# Reshaping a minibinder for a DUF5675 domain-containing protein

The target, a DUF5675 domain-containing protein from unclassified Caudoviricetes: MFKQYLDYAVGCLLRPSDDILTQDLTEEDEILDNDRLVRLLRTYKKDGTVGDLVFPCGESLKALERPWLNNKKSESCIPEGLYAVALRDSPIVERTSKGKYKKGYEIVAVPDRTFIMFHIGNYVRNSDGCVLTGTTEGESDGLPAVWSSAVAFDKFMSLMEKHKITHIHIEEQA

The starting binder, 77 residues with four helices: DRAKEIALRNARNLAKRGESLKKIIEMIFLTYYVVSPKYSEEKIREARREVKRWVKEKGRKVTPEELVEEAERVLNQ

Co-folded model of the target and the binder:
């Protein structure tokens, strides 16, 4: 009778993995590396979100996302926080780059979202929650936009590789 | 606090995806290091070692909640 609520905890339990059980967890086997972090500094607007992508060197690009709509699939930008990023095959990156890139970077483990990519696009409607790259910000028909998205994406891919970026920190611009 | 909130959310999501305990602990401490400026790198490294040791000594499964609570406890000693 009292054992029923223990079942709720079992589904969330973490076992020591084979990595921990079979490998030495010395103090020097993991590196804290702020130099592999890109920052996305957002300004929220009614019909979109504009931002600055800031790399460790201080170099930056513009970003465009959907407005914040409570993480609603296909309609909202993703929640603020810290996420891992990983290079993967991506049909949307391949299509939007006209075959120049077969792979792009995914922001992984987003709550209730999948396949959140960086890719080319000038307008909010080009994103289903993905992050679009630009060289400058602007407006089109009263909506936020970014310009020269393909040029910016080339630079984004180069900077991600140059700095060996592993994580993104997303926060509101101060 | 905001670092704890983000760390807990990430730990839960990584656990749901089947990520290793080592990767989850790494993400927790990276979150504290990046999001909360009050902890030195040395303090973070020491706390991470202590939590890894604590997990090995537990002899049972741990939850994302337990990991983050222990991280908080060790970081604030």
């Amino acid at each position: 009778m009292f054992k029923q609520y223990l079942d709720y905890a079992v589904g969330c339990l973490l076992r020591p993995s084979d990595d921990i059980l079979t490998q030495d967890l010395t103090e020097e086997d993991e590196i804290l590396d702020n130099d592999r972090l890109v920052r996305l500094l957002r300004t929220y607007k009614k019909d979109g979100t504009v931002g600055d992508l800031v790399f460790p060197c201080g170099e930056s690009l513009k970003a465009l996302e959907r407005p914040w709509l409570n993480n609603k699939k296909s309609e909202s930008c993703i929640p603020e926080g810290l996420y891992a990023v990983a290079l993967r095959d991506s049909p949307i990156v391949e299509r939007t780059s006209k075959g120049k890139y077969k792979k792009g970077y995914e922001i992984v483990a987003v709550p209730d979202r999948t396949f959140i990519m960086f890719h080319i696009g000038n307008y909010v409607r080009n994103s289903d929650g993905c992050v679009l790259t630009g060289t400058t910000e602007g407006e089109s028909d009263g909506l936020p936009a970014v310009w020269s998205s393909a040029v910016a994406f080339d630079k984004f891919m180069s900077l991600m590789e140059k700095h060996k970026i592993t994580h993104i920190h997303i926060e509101e611009q101060a | 606090d905001r670092a704890k909130e983000i760390a807990l959310r990430n730990a839960r999501n990584l656990a749901k995806r089947g990520e290793s305990l080592k990767k989850i602990i790494e993400m927790i401490f990276l979150t504290y290091y990046v999001v909360s400026p009050k902890y030195s790198e040395e303090k973070i490294r020491e706390a991470r070692r202590e939590v890894k040791r604590w997990v090995k000594e537990k002899g049972r499964k741990v939850t994302p909640e337990e990991l983050v609570e222990e991280a908080e406890r060790v970081l604030n000693q």

Binder helix 1 lies against target Glu80, Gly81, Leu82, Ala109 and Pro111. Helix 2 covers target Leu82, His167 and His169, and joins helix 3 along an acidic stretch that includes target Asp29 and Glu30.

None of these binders has been made or assayed, so all structures and binding effects are predictions. Each trial alters the best design so far, called the parent. Residues belong to the binder unless marked as the target's.

## Trial 1: aspartate in place of Asn13, isoleucine in place of Leu14, arginine in place of Leu30

These swaps are predicted to diminish binding. Arg30 keeps leucine's contacts with target Leu82 and His167 and adds a salt bridge to target Glu30. Burying charge may cost more than the bridge repays, though the other swaps could contribute.

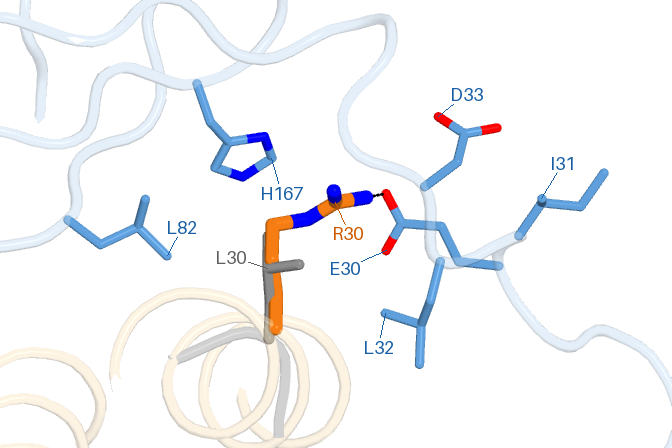
Arg30 (new, orange) replaces Leu30 (old, gray) near target Glu30, Leu82 and His167 (blue). These views use one predicted model apiece and draw its polar contacts as dashes; some don't hold up in repeat predictions, and the text doesn't count them.

## Trial 2: methionine in place of Lys22, Arg45 and Leu67

This set is computed to be strongly unfavorable. No reliable binding arrangement emerges. In the parent, Lys22 pairs with target Asp29 and Arg45 hydrogen-bonds to the backbone of target Glu30, roles methionine cannot fill.

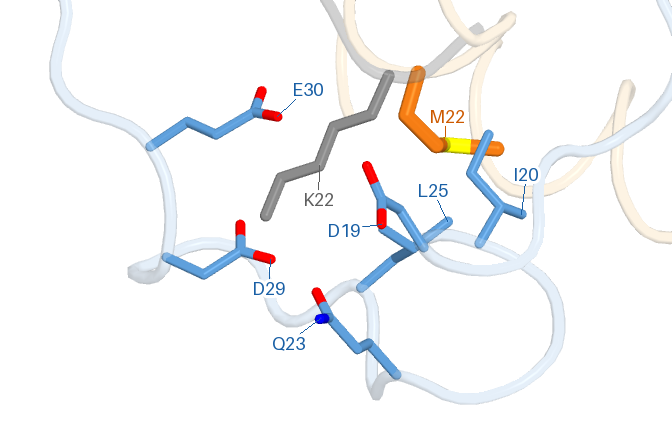
Met22, overlaid on the parent's pose, near target Asp29.

## Trial 3: tryptophan in place of Ile24, leucine in place of Lys52, phenylalanine in place of Pro64

Together these are expected to reduce affinity sharply. The binder's placement becomes uncertain. Leucine cannot reproduce Lys52's salt bridge to target Asp29, and the two bulky rings, at positions lacking steady target contact, may disturb the fold.

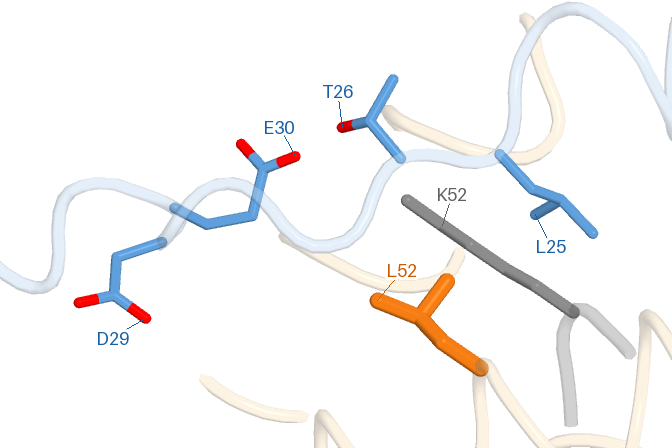
Leucine in place of Lys52, near target Leu25 and Asp29.

## Trial 4: asparagine in place of Glu26

Predicted binding is essentially unchanged, and the parent stays. Glu26 only grazes target Glu30 and Asn26 makes no lasting contact, so little seems at stake.

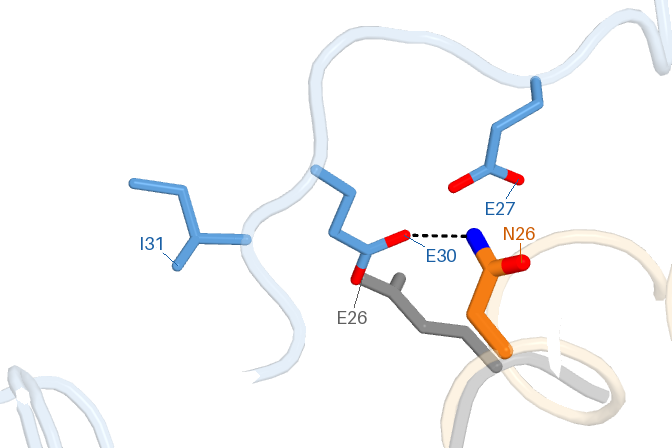
Asparagine in place of Glu26, near target Glu27 and Glu30.

## Trial 5: arginine in place of Ile6, glutamate in place of Arg45, lysine in place of Leu67

The combination is predicted to destabilize the complex severely. No dependable pose remains. Ile6 normally rests on target Gly81, where charge may fit poorly, and Glu45 probably repels the acidic stretch.

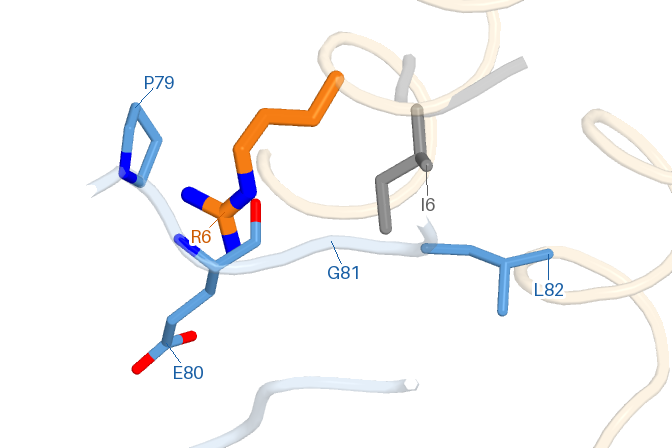
Arg6, overlaid on the parent's pose, near target Gly81.

## Trial 6: glutamine in place of Arg17

This swap is computed to be unfavorable. The binder shifts, but both side chains lie against target Ala109, so the contacts leave the loss unexplained.

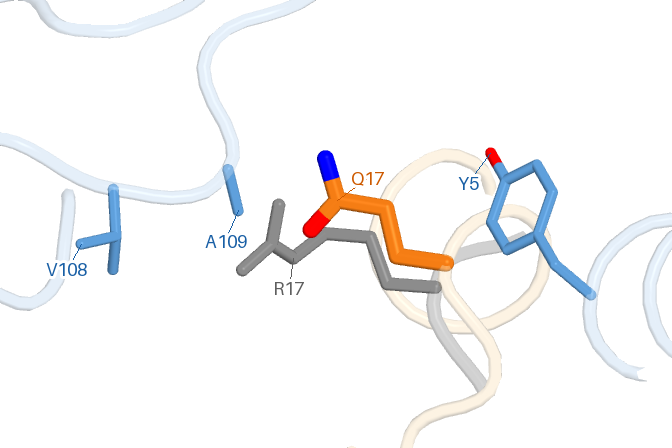
Glutamine in place of Arg17, beside target Ala109.

## Trial 7: glutamate in place of Leu21 and Lys22, alanine in place of Arg48

These swaps are predicted to diminish binding greatly. The variant cannot be placed with confidence. The original residues meet target Ile20, Asp29 and Glu30, respectively, and two new carboxylates plausibly repel this acidic surface.

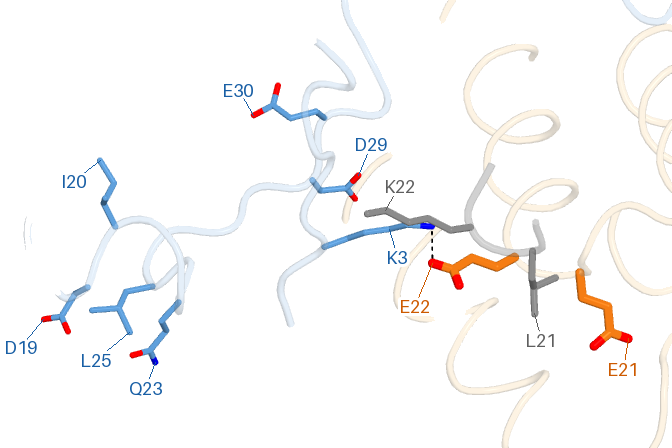
The new Glu21 and Glu22, near target Ile20 and Asp29.

## Trial 8: arginine in place of Lys22, asparagine in place of Glu26, lysine in place of Glu41

This trio is expected to enhance affinity and becomes the parent. Position 22 trades its salt bridge with target Asp29 for bridges to target Asp24 and Glu27, while Lys41 settles against target Leu32. Asn26 alone makes little difference, so the gain probably involves arginine's broader reach or the more positive overall charge.

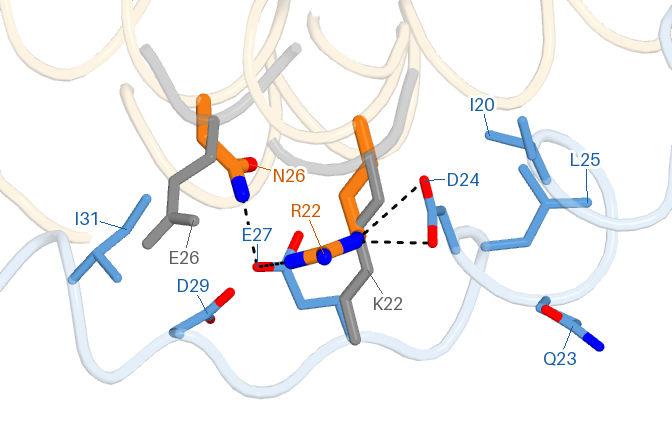
The new Arg22 and Asn26, near target Asp24, Glu27 and Asp29.

## Trial 9: glycine in place of Lys52

The swap is computed to be about neutral and is not kept. In this parent, Lys52 leans on target Leu25 instead of pairing with target Asp29. Glycine loses that contact, which appears dispensable.

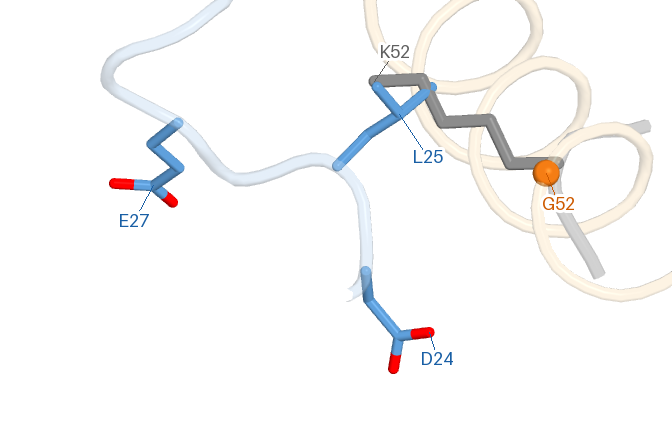
Glycine in place of Lys52, near target Leu25.

## Trial 10: lysine in place of Ile6, leucine in place of Ile44, valine in place of Lys56

These swaps are expected to reduce affinity steeply. The parent's residues touch target Gly81, Leu32 and Leu25, respectively. With no trustworthy model of the new complex, the damage cannot be traced to one position.

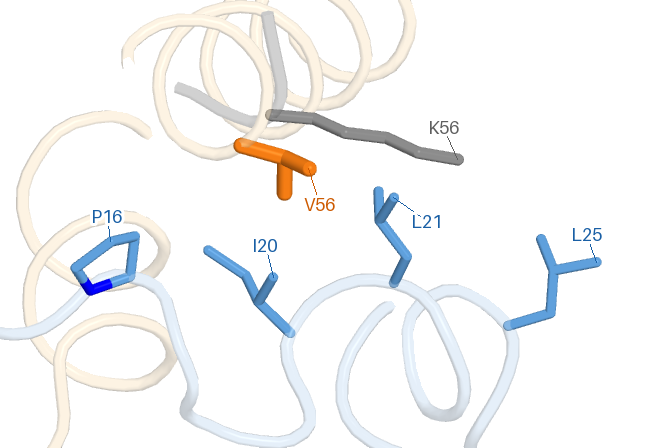
Valine in place of Lys56, near target Ile20 and Leu25.

## Trial 11: alanine in place of Lys61

This swap is predicted to stabilize the complex and is carried forward. Lys61 contacts target Leu6 and forms a salt bridge with target Asp7, whereas Ala61 sits on target Leu13. The binder shifts, bringing Ala15 and Leu21 onto target Leu14. The smaller side chain seems to allow nonpolar packing worth more than the bridge.

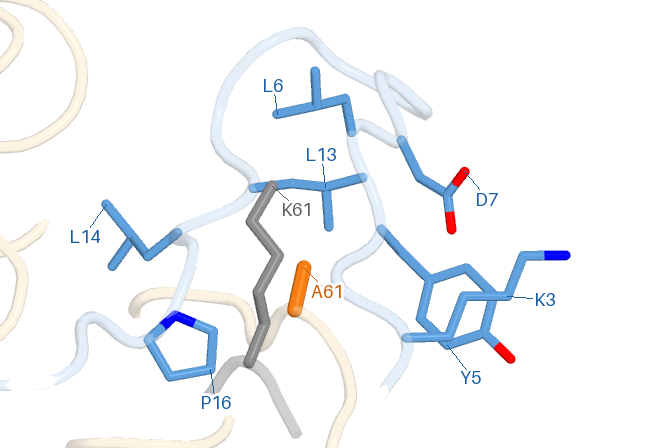
Alanine in place of Lys61, near target Asp7, Leu13 and Leu14.

## Trial 12: threonine in place of Ile24

The swap is predicted to diminish binding. Both residues touch target Leu14, but Val55 loses target Ile20. Other contacts form, so the cause is unclear.

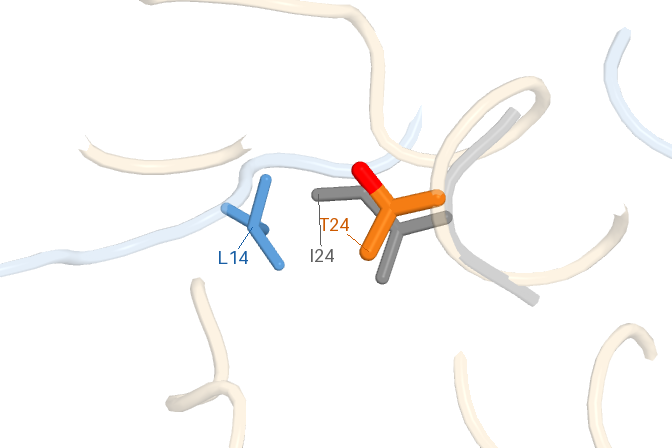
Threonine in place of Ile24, beside target Leu14.

## Trial 13: tyrosine in place of Arg9, isoleucine in place of Lys23, valine in place of Thr31

This set is computed to be highly unfavorable. Tyr9 lies against target Pro79 and Pro111 but loses arginine's hydrogen bond to the backbone of target Glu80, a possible cause. Val31 meets target Leu82, and position 23 stays off the interface.

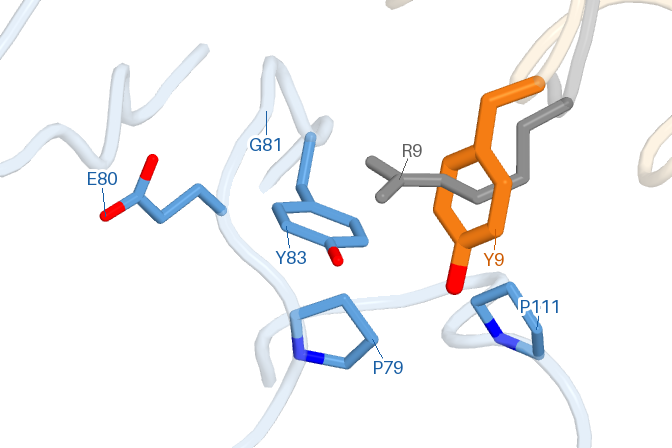
Tyrosine in place of Arg9, near target Pro79, Glu80 and Pro111.

## Trial 14: tyrosine in place of Asn26

This swap is expected to reduce affinity. In the current parent, Asn26 hydrogen-bonds to target Asp29. Tyrosine loses that bond and only brushes the surface, while Leu30 parts from target Ile31, suggesting a poor fit for the ring.

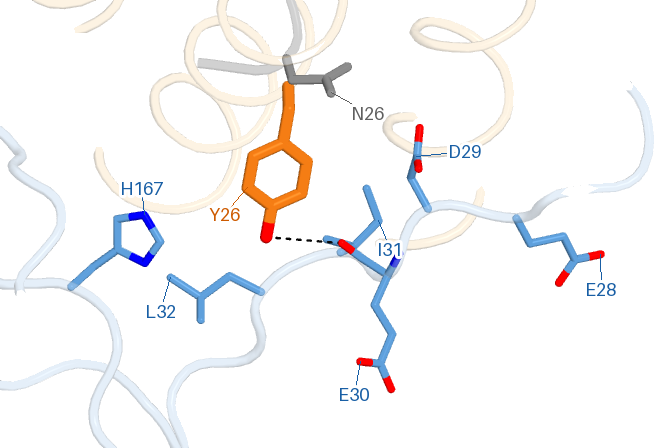
Tyrosine in place of Asn26, near target Asp29 and Ile31.

## Trial 15: methionine in place of Glu19, aspartate in place of Ile25, alanine in place of Val62

The three are predicted to destabilize the complex greatly. None of the new residues holds a target contact, and Val62's backbone hydrogen bond with target Leu14 disappears. Alanine has the same backbone groups, so the loop has probably moved, perhaps because Asp25 disturbs helix packing.

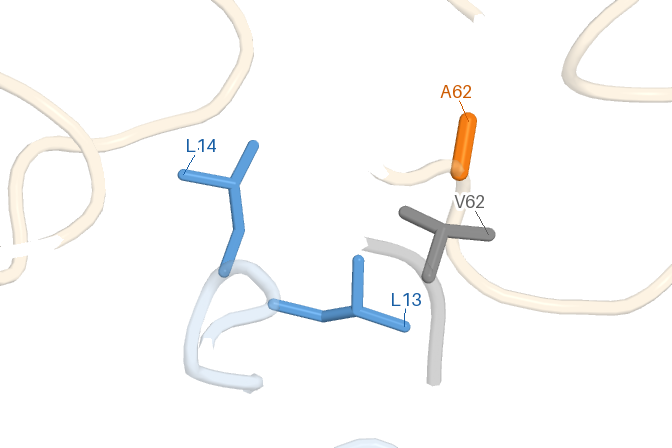
Alanine in place of Val62, near target Leu13 and Leu14.

## Trial 16: glutamine in place of Arg9, threonine in place of Asn13 and Ile24

These swaps are predicted to boost binding, giving a new parent. Gln9 keeps the hydrogen bond to target Glu80's backbone and adds one to target Tyr83. Thr13 packs against target Ala109 where asparagine hydrogen-bonds, and Arg17 gains a bond to target Arg113's backbone. Position 24 still touches target Leu14.

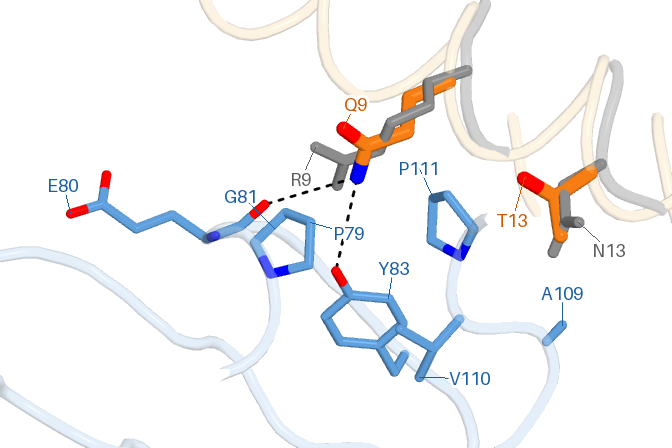
The new Gln9 and Thr13, near target Glu80, Tyr83 and Ala109.

## Trial 17: isoleucine in place of Thr24

This reversal leaves expected affinity about level, so Thr24 stays. Either residue reaches target Leu14. The previous gain therefore probably comes from Gln9, Thr13 or both, and threonine's cost in trial 12 seems to depend on context.

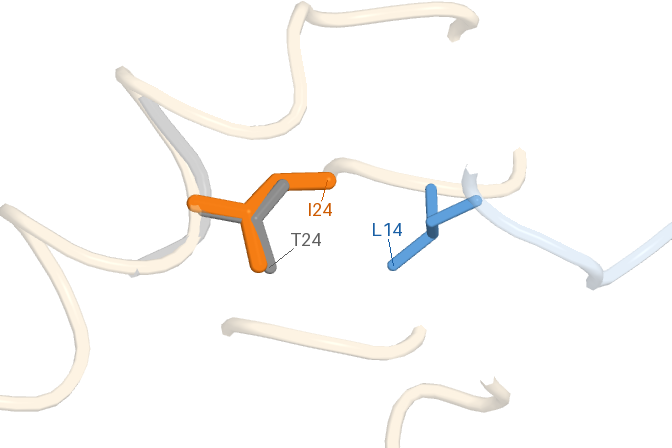
Isoleucine in place of Thr24, beside target Leu14.

## Trial 18: methionine in place of Arg48 and Leu67, leucine in place of Pro64

The combination is computed to be very unfavorable. Met48 touches target Ile31 but gives up arginine's salt bridge to target Asp29, while positions 64 and 67 both leave target Leu14. Either loss could matter.

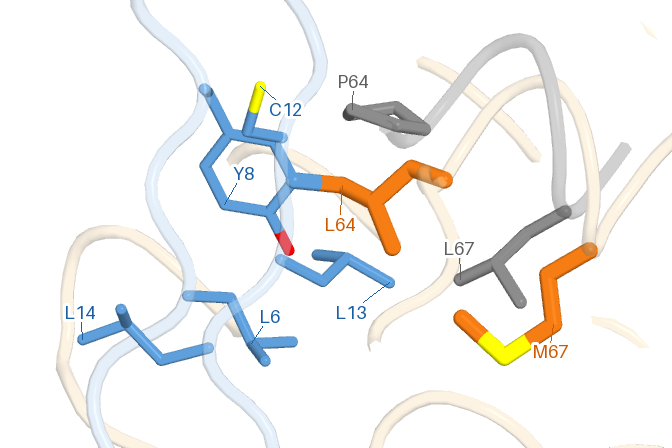
The new Leu64 and Met67, near target Cys12 and Leu14.

## The resulting design

The best design comes from trial 16: DRAKEIALQNARTLAKRGESLRKTINMIFLTYYVVSPKYSKEKIREARREVKRWVKEKGRAVTPEELVEEAERVLNQ

It carries Gln9, Thr13, Arg22, Thr24, Asn26, Lys41 and Ala61. Its interface is modelled confidently, and its predicted binding is far better than the starting design's.

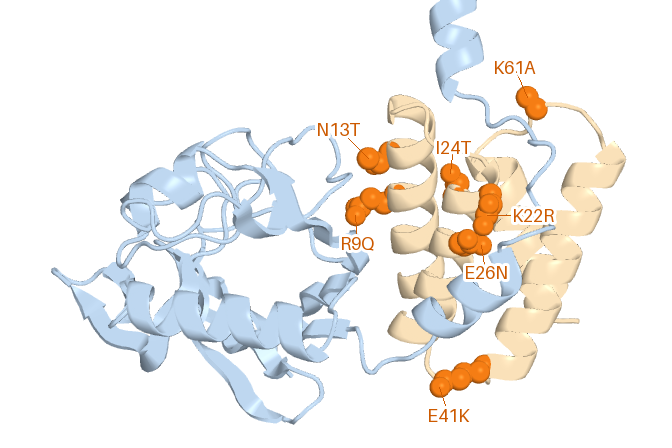
The final complex, with the target pale blue, the binder pale orange and the changed side chains as orange spheres.

## What this target wants

On helix 1, the predictions favor nonpolar Ile6 against target Gly81, with Gln9, Asn10 and Arg17 hydrogen-bonding to the target's backbone and Thr13 against target Ala109. In the center, they favor hydrophobic Met27, Leu30, Val34 and Ile44 over target Leu32, Leu82 and His167.

Toward the acidic stretch, they favor arginines at 22, 45 and 48. Around target Leu13 and Leu14, they favor a small residue at 61, Val62's backbone hydrogen bond, and nonpolar packing from Leu21, Pro64 and Leu67.

They disfavor glutamine at 17 and tyrosine at 26. Less certainly, because the swaps come in groups, they argue against acids facing the acidic stretch, charge at 6 or 30, tyrosine at 9, and replacing the residues at 62, 64 and 67.